# Side-chain replacements in a minibinder against an ACT domain-containing protein

The target was an ACT domain-containing protein from Acidobacteriota.

Target sequence: MRDVSIELKPHPGELARVTSILAQHHVTLRAGTALVVGGRIVARFVPSNIEAARRALDSASVRFEEGEIVPVLLESRAGEMAMLSTRLAEGGVNVRAIYLTGTAGPLLELAVVPDNVQKARRVLEHAAV

Starting minibinder sequence: QNEVHDQLDAGLNTLIDFLADNLEEVKNDPSYDIKGAYEDLLQFVQIRLRQLRAIPKKSKKQKKLLKKFEKYEKKFEKEIERLSQ

Modelled complex:
């Protein structure tokens, strides 16, 4: 599972333009997040078809990066996020993003986007409780 | 930490709020697929609603967010209907 990361200029309509490009090319989005960092907007989207998303963004000359997602299941109760963050930090996993992607029954599904995927998978193999 | 937890709760909320503001500013510009963008926005709201509804014992903050996103859902459904005519 992969996402696309798009850094946008901080002016009206930039994010709407990107979502319109994806919609025009019939790219369905499963999840997404956005952060404002130092006057920049970083949006991340999980497309149902990563190849179609690449083609759509390329055809519109939208600059983007891809990330590999390590999925994690968490209970929705207090302390679960703190435990996950501590485990990643103690394992020395550098994380580019963590965001909600959905649910699996009573569990929350998270996307963890690390710099080192294999390292993150080793650290997280016991995180699903 | 609380920062990571807050970012997780806020990330999709931030995306929805920011996209809604952006669409409002460009809604009369024919170069954008405004209907398609509202359809994406509605999909994000519906994802968030499913996540919030799956929480068995919601906090006051979570109940307020649920009401907020139910209002967004109605608003965006109305906008999509308007743009389909």
């Amino acid at each position: 599972m992969r996402d696309v990361s798009i850094e946008l200029k901080p002016h009206p309509g930039e994010l709407a333009r990107v979502t319109s490009i994806l919609a025009q090319h019939h790219v369905t989005l499963r999840a997404g997040t956005a952060l404002v960092v130092g006057g920049r907007i970083v949006a991340r989207f999980v497309p149902s078809n990563i190849e179609a998303a690449r083609r759509a963004l390329d055809s519109a000359s939208v600059r983007f990066e891809e990330g590999e997602i390590v999925p994690v299941l968490l209970e929705s109760r207090a302390g679960e996020m703190a435990m996950l963050s501590t485990r990643l930090a103690e394992g020395g996993v550098n994380v580019r993003a963590i965001y909600l992607t959905g649910t699996a029954g009573p569990l929350l599904e998270l996307a963890v986007v690390p710099d080192n995927v294999q390292k993150a998978r080793r650290v997280l193999e016991h995180a699903a409780v | 930490q609380n920062e990571v937890h807050d970012q997780l709760d806020a990330g999709l909320n931030t995306l929805i709020d920011f996209l809604a503001d952006n669409l409002e500013e460009v809604k009369n510009d024919p170069s954008y697929d405004i209907k398609g963008a509202y359809e994406d926005l509605l999909q994000f709201v519906q994802i968030r609603l499913r996540q919030l509804r799956a929480i068995p014992k919601k906090s006051k903050k979570q109940k307020k967010l649920l009401k907020k996103f139910e209002k967004y859902e109605k608003k965006f459904e109305k906008e999509i209907e308007r743009l389909s005519q």

All structures and binding changes reported here were computed by a model that assessed predicted interfaces, and none was measured.

## F18Y and N22D

The F18Y/N22D mutant was predicted to be a far better binder than the starting design, and it became the template for further replacements. In binder helix 1, Tyr18 packed against target Leu15 and Ile41, as Phe18 had. Binder Asn22 had hydrogen-bonded to the backbone of target Gly13 and Glu14, and Asp22 extended this bonding to target Leu15 and Ala16. A target helix begins there, and its exposed amides and positive dipole end should suit a carboxylate. This offered a plausible explanation, although neither replacement was tested alone.

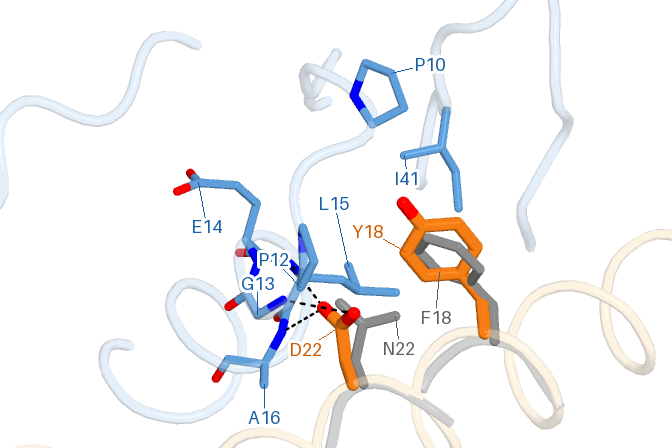
N22D and F18Y, with old side chains in gray, new ones in orange, and target residues including Gly13, Glu14, Leu15, Ala16 and Ile41 in blue. Each close-up shows one of several predicted models, with close polar atoms joined by dashes; the text follows the consensus of the predictions, so the two can differ.

## L23R

The L23R mutant was modelled as a much weaker binder than the template and was not kept. Leu23, in binder helix 1, had rested against target Ala16, whereas the mutant could not be placed reliably on the target. A long, charged side chain was probably a poor match for this small nonpolar contact.

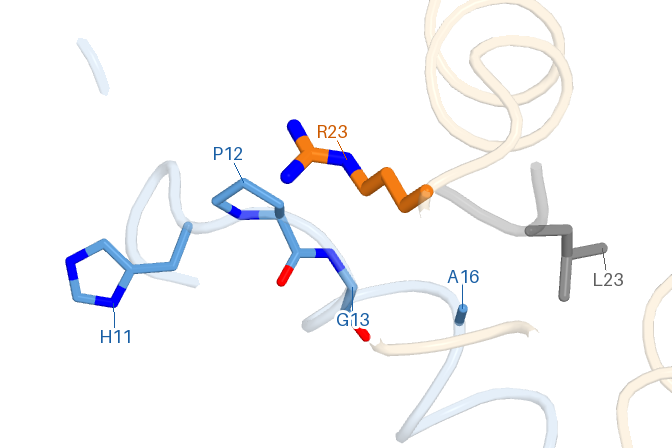
L23R laid onto the template's pose, near target His11, Pro12, Gly13 and Ala16.

## F44Y

For F44Y, the prediction was a large loss in affinity, and the template stood. Phe44, in binder helix 2, had packed against target Leu29, Ala31, Gly32 and Phe45, but Tyr44 only grazed Leu29 and Phe45. The added hydroxyl may have found neither room nor a hydrogen-bond partner in this nonpolar patch.

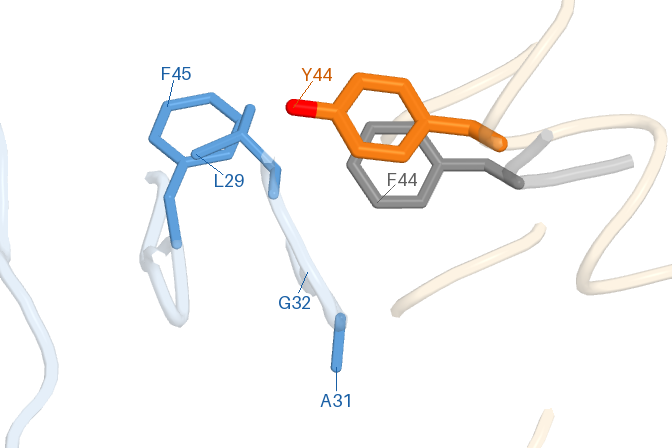
F44Y beside target Leu29, Ala31, Gly32 and Phe45.

## L19I

Against this target, L19I was predicted to bind far worse than the template and was set aside. Leu19, in binder helix 1, had contacted target Leu15, Ala16 and Thr19, and Ile19 no longer packed against Ala16. Because the two side chains are isomers, shape was the likely cause: isoleucine branches next to the backbone, which limits its orientations in a helix.

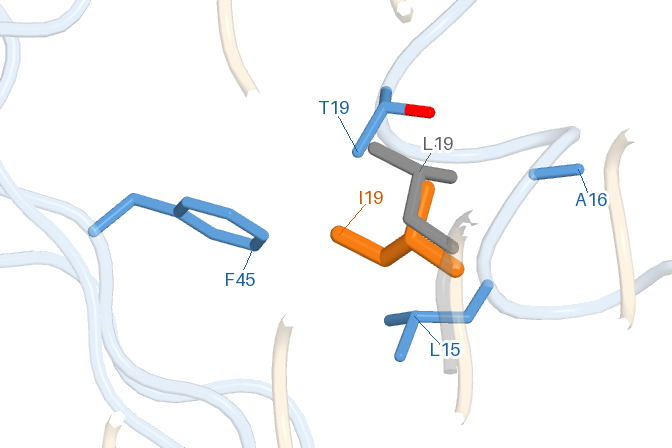
L19I with target Leu15, Ala16, Thr19 and Phe45.

## L15I, Y32T and G36L

The L15I/Y32T/G36L mutant was computed to be a much weaker binder, leaving the template unchanged. In binder helix 1, Leu15 had lain across the target's strand residues Gly32, Thr33, Ala34 and Phe45. The binder's loop residue Tyr32 had covered target Ala16, Arg17 and Ser20, while its Gly36, in helix 2, had just reached target Ala23. No dependable bound structure emerged for the mutant. Altered branching, loss of the ring or added bulk could each have been responsible.

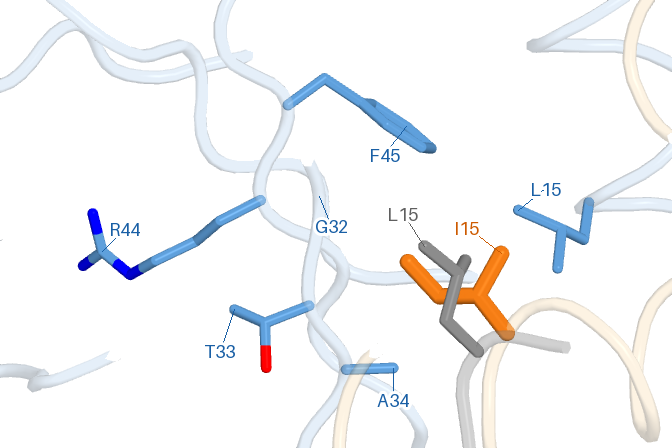
L15I among target Leu15, Gly32, Thr33, Ala34 and Phe45.

## V4P and E25I

The model indicated a large loss in affinity for V4P/E25I, and neither replacement was retained. In binder helix 1, Val4 had packed against target Met81 and Glu25 had brushed target Pro12. The mutant's position on the target was uncertain. Proline lacks an amide hydrogen and might have distorted the start of the helix, but its effect was not separated from that of E25I.

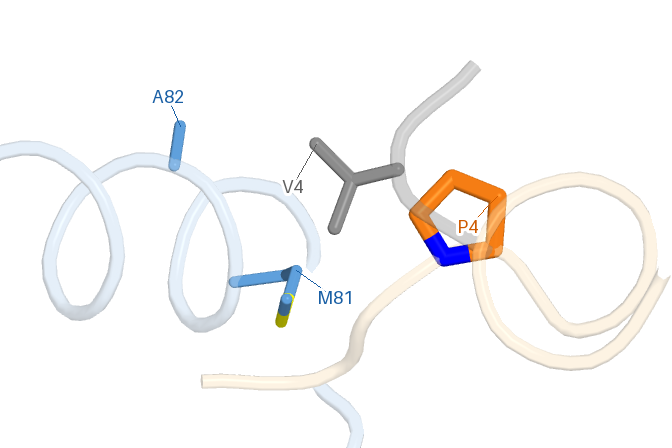
V4P laid onto the template's pose, beside target Met81 and Ala82.

## D40V

The D40V mutant was predicted to be a better binder than the template and replaced it. Asp40, in binder helix 2, had made only marginal contact with target Thr19, Ala23 and Leu29, whereas Val40 packed against Thr19 and Ala23. Their methyl groups probably suited valine better than a carboxylate, which is costly to remove from water. Among other shifts, binder Ala37 gained contact with target Thr19, and binder Gln43 lost its hydrogen bond to the backbone of target Leu29.

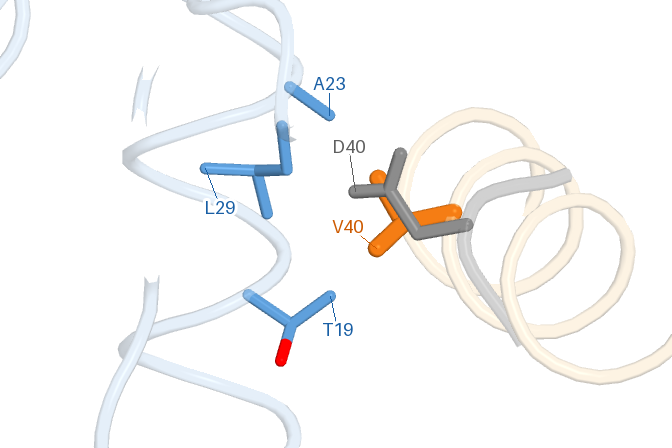
D40V facing target Thr19, Ala23 and Leu29.

## Q7E

The Q7E mutant was about the same as the template in modelled binding and was not adopted. Gln7, in binder helix 1, had no consistent target contact, and Glu7 only skimmed target Met81, suggesting a peripheral position. A new backbone hydrogen bond between binder Gln1 and target Ser76 came with lost packing elsewhere.

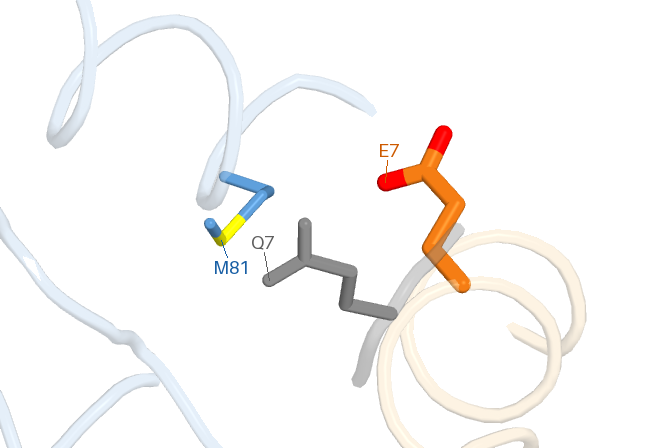
Q7E near target Met81, with the template laid onto the mutant's pose.

## L19V

For L19V, the computed result was a large drop in affinity, so leucine stayed. Like Ile19 before it, binder Val19 contacted target Leu15 and Thr19 but not Ala16. Binder Tyr18 also moved from target Leu15 to Val36, and binder Ala37 lost contact with target Thr19. The two mutants together suggested that position 19 tolerated beta-branched side chains poorly.

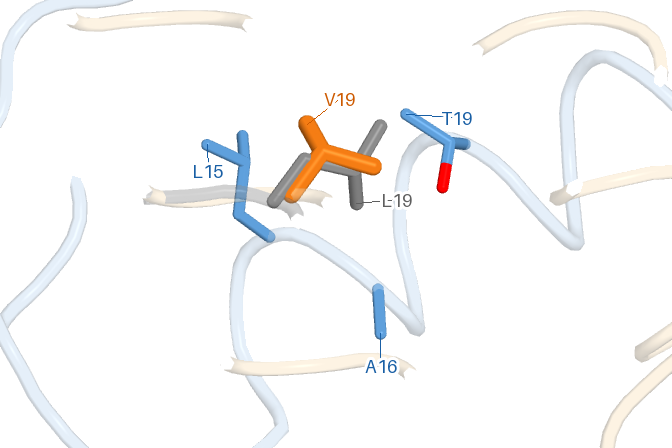
L19V with target Leu15, Ala16 and Thr19.

## Y18L

The Y18L mutant was predicted to be about as good a binder as the template, which kept Tyr18. Binder Leu18 held the contact with target Ile41 but lost that with target Leu15, while binder Val4 and His5 gained contacts with target Ser76 and Leu108, respectively. The ring and hydroxyl thus appeared dispensable, which pointed indirectly to Asp22 as the source of the gain in F18Y/N22D.

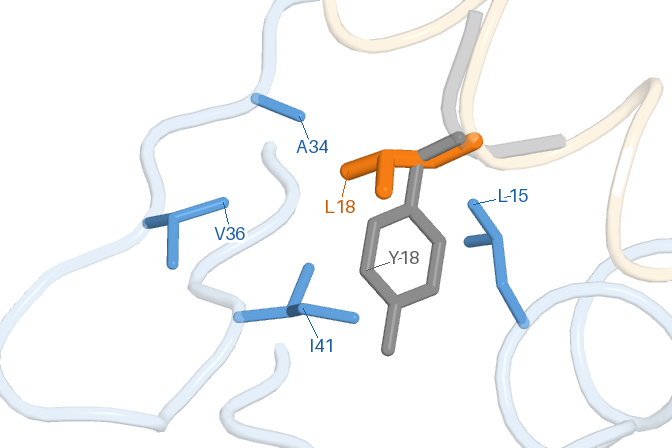
Y18L beside target Leu15, Ala34, Val36 and Ile41.

## L12I

In computed binding, the L12I mutant hardly differed from the template and was not carried forward. Either side chain at this position in binder helix 1 made only glancing contact with target Gly32 and Thr33. Branching probably mattered less here than at position 19 because the fit was loose.

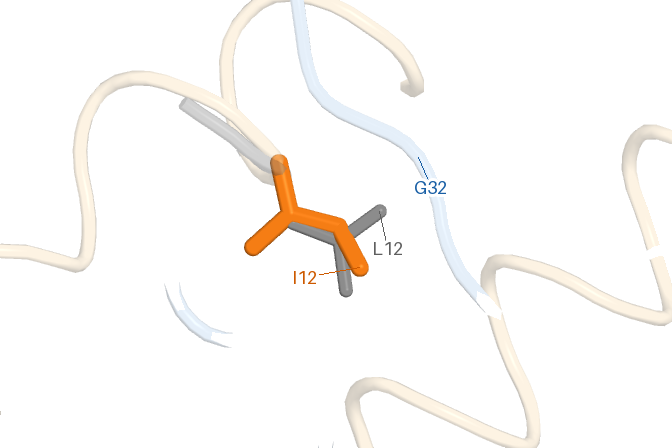
L12I near target Gly32.

## F44L

The prediction for F44L was a gain in affinity, and this mutant became the template. Binder Leu44 kept contact with target Leu29 but no longer packed against target Ala31, Gly32 or Phe45. Binder Val4, His5 and Leu12 gained packing against target Ser76, Leu108 and Gly32, respectively, while binder Leu8 lost target Tyr99 and binder Leu19 lost target Ala16.

The local contacts did not explain the gain. A smaller side chain may have let the helices settle differently, consistent with the poor result for the larger tyrosine. The outcome also suggested that losing target Ala16 was not enough to account for the L19I and L19V results.

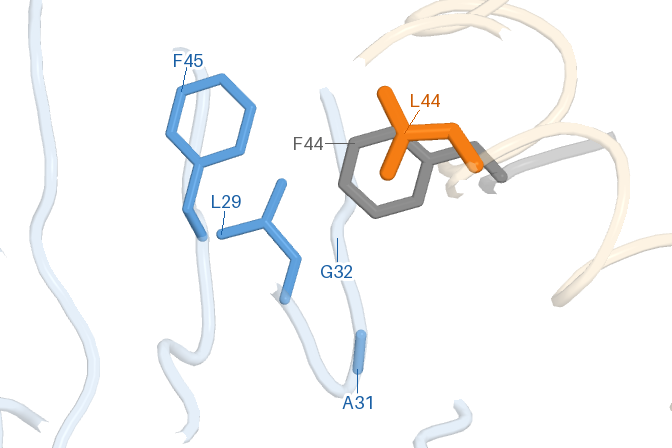
F44L with target Leu29, Ala31, Gly32 and Phe45.

## D9T, T14F and L23I

The D9T/T14F/L23I mutant was predicted to bind the target better than the template, and all three replacements in binder helix 1 were carried forward. Thr9 packed against target Leu100, which Asp9 had scarcely reached. Phe14 kept Thr14's contact with target Ala34 and extended to target Ile41, whereas Ile23 met target Ala16 more lightly than Leu23 had. Binder Leu8 also gained a backbone hydrogen bond with target Leu100, while binder Asp33 lost one to target Ser20. Better coverage of the target's nonpolar strands was a plausible cause, but no single replacement could be credited.

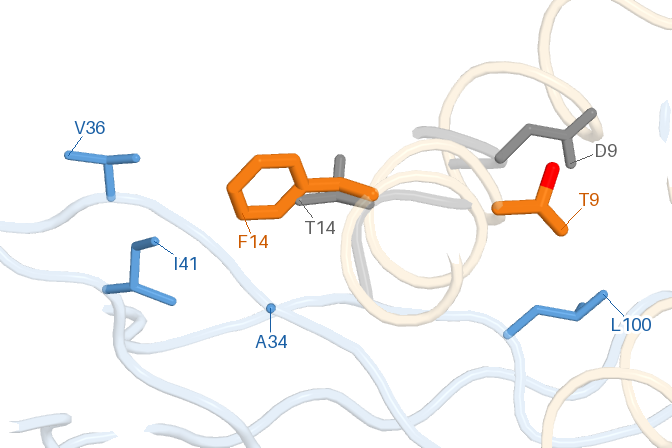
T14F and D9T with target Ala34, Val36, Ile41 and Leu100.

## E25K

The E25K mutant was essentially level with the template in predicted binding and was not kept. Binder Glu25 and Lys25 both packed against Pro12 in a target loop, although binder Val26 lost its contact with that proline. Tolerance of the reversed charge suggested that the contact used the aliphatic part of the side chain.

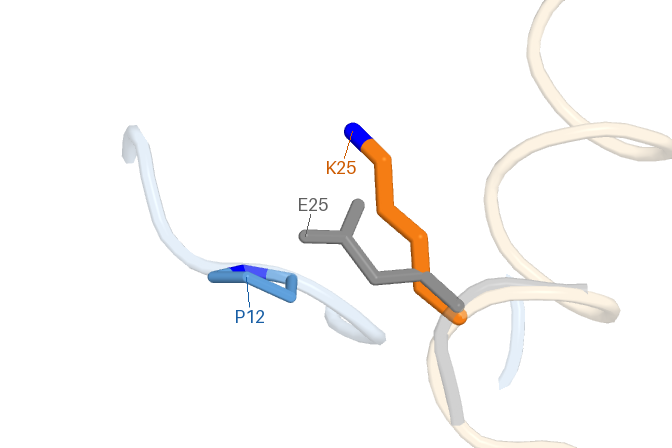
E25K beside target Pro12.

## V4I, V40I and Q51H

For V4I/V40I/Q51H, the model showed no real difference in affinity, and the template remained. Binder Ile4 added target Arg77 and Leu108 to Val4's contacts with Ser76 and Met81. Binder Ile40 reached target Leu22 as well as Thr19 and Ala23, and His51, in binder helix 2, lay against target Leu100 as Gln51 had. The wider contact brought no evident benefit.

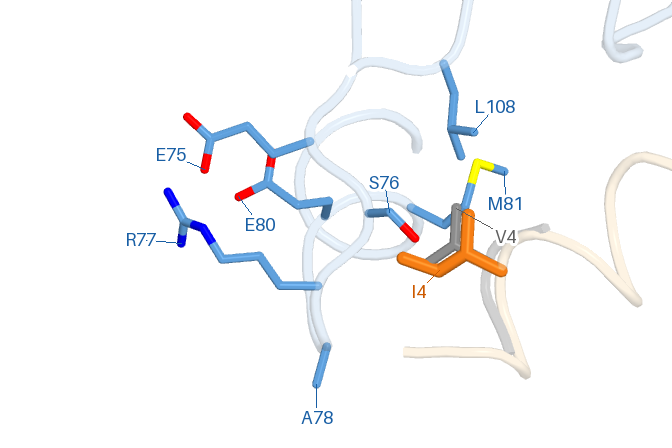
V4I among target Ser76, Arg77, Met81 and Leu108.

## V40I and Q51H

The V40I/Q51H mutant was expected to bind about as well as the template and was not adopted. Binder Ile40 again added target Leu22, and binder His51 preserved the contact with target Leu100. Comparison with the preceding mutant implied that V4I had little effect and had not masked a gain from this pair.

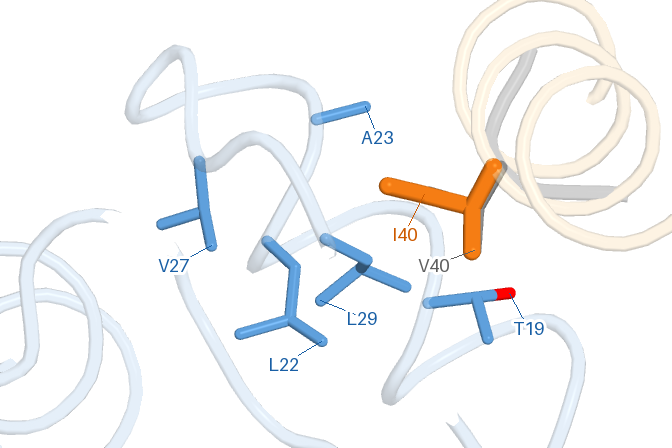
V40I with target Thr19, Leu22, Ala23, Val27 and Leu29.

## E39K

Modelled binding of the E39K mutant was much like that of the template, which kept Glu39. This residue in binder helix 2 had lightly touched target Ala23, and Lys39 made no persistent target contact. The position probably faced mostly solvent, where either charge was acceptable.

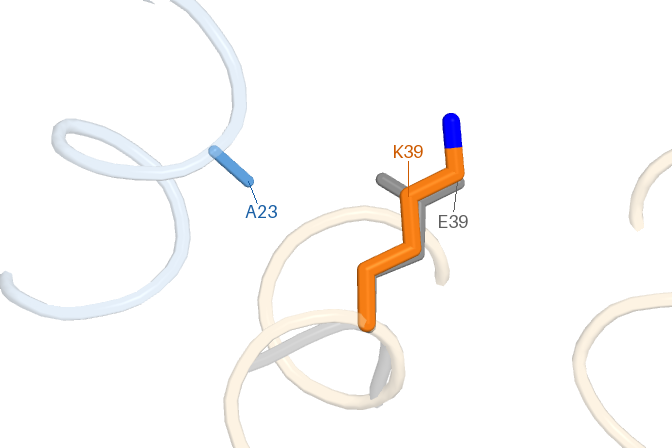
E39K near target Ala23.

## L8A and F14I

For L8A/F14I, the prediction was no appreciable change in affinity, and the template was retained. Binder Ala8 kept its packing and backbone hydrogen bond with target Leu100 but lost Leu8's contacts with target Met81, Ile98, Tyr99 and Leu110. Binder Ile14 only grazed target Ala34 and lost target Ile41. New contacts from binder Glu3 to target Ala78 and Gly79 may have compensated, but the contacts did not clearly explain why so much packing could be spared.

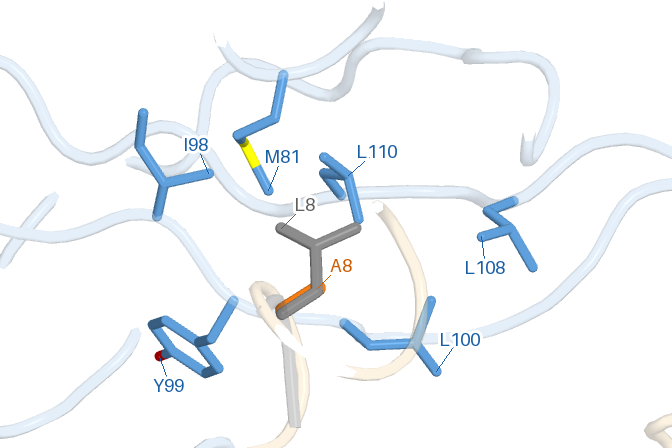
L8A with target Met81, Ile98, Tyr99, Leu100 and Leu110.

## The final design: D9T, T14F, F18Y, N22D, L23I, D40V and F44L

The best design overall was the template established by D9T/T14F/L23I, which was predicted to bind far better than the starting design. Its interface was modelled with confidence.

Final sequence: QNEVHDQLTAGLNFLIDYLADDIEEVKNDPSYDIKGAYEVLLQLVQIRLRQLRAIPKKSKKQKKLLKKFEKYEKKFEKEIERLSQ

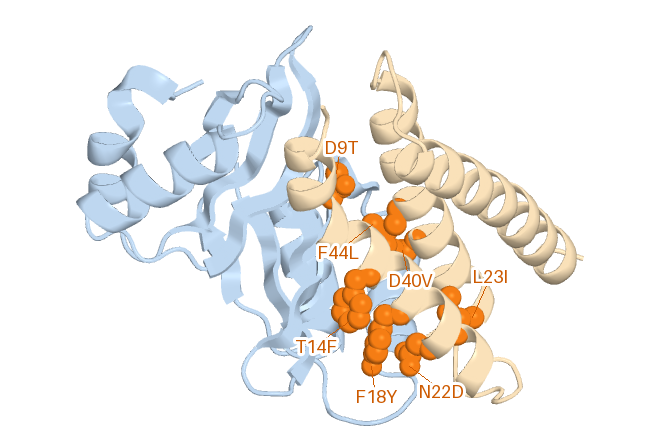
The whole final complex, with the target in pale blue, the binder in pale orange and side chains that differ from the start as orange spheres.

## What the predictions favored

The predictions favored a largely nonpolar binder face anchored by hydrogen bonds to the target's backbone. In binder helix 1, they favored aspartate at position 22, capping the target helix that begins at Glu14, and leucine at position 19. Binder Leu15 and the backbone bonds from Leu8 and Gly11 held this helix against the target's strands, although their separate contributions were not established. Thr9, Phe14 and Ile23 were favored as a set. In binder helix 2, position 40 was best filled by a compact hydrophobic residue, valine or isoleucine, and position 44 by leucine rather than an aromatic ring.

The clearest things to avoid in the binder were beta-branching at position 19, arginine at 23 and tyrosine at 44, with L15I/Y32T/G36L and V4P/E25I disfavored as combinations. Binder positions 7, 12, 18, 25 and 39 each tolerated a single replacement. Overall, predicted binding appeared to depend more on the shape and polarity of a few side chains than on the extent of contact.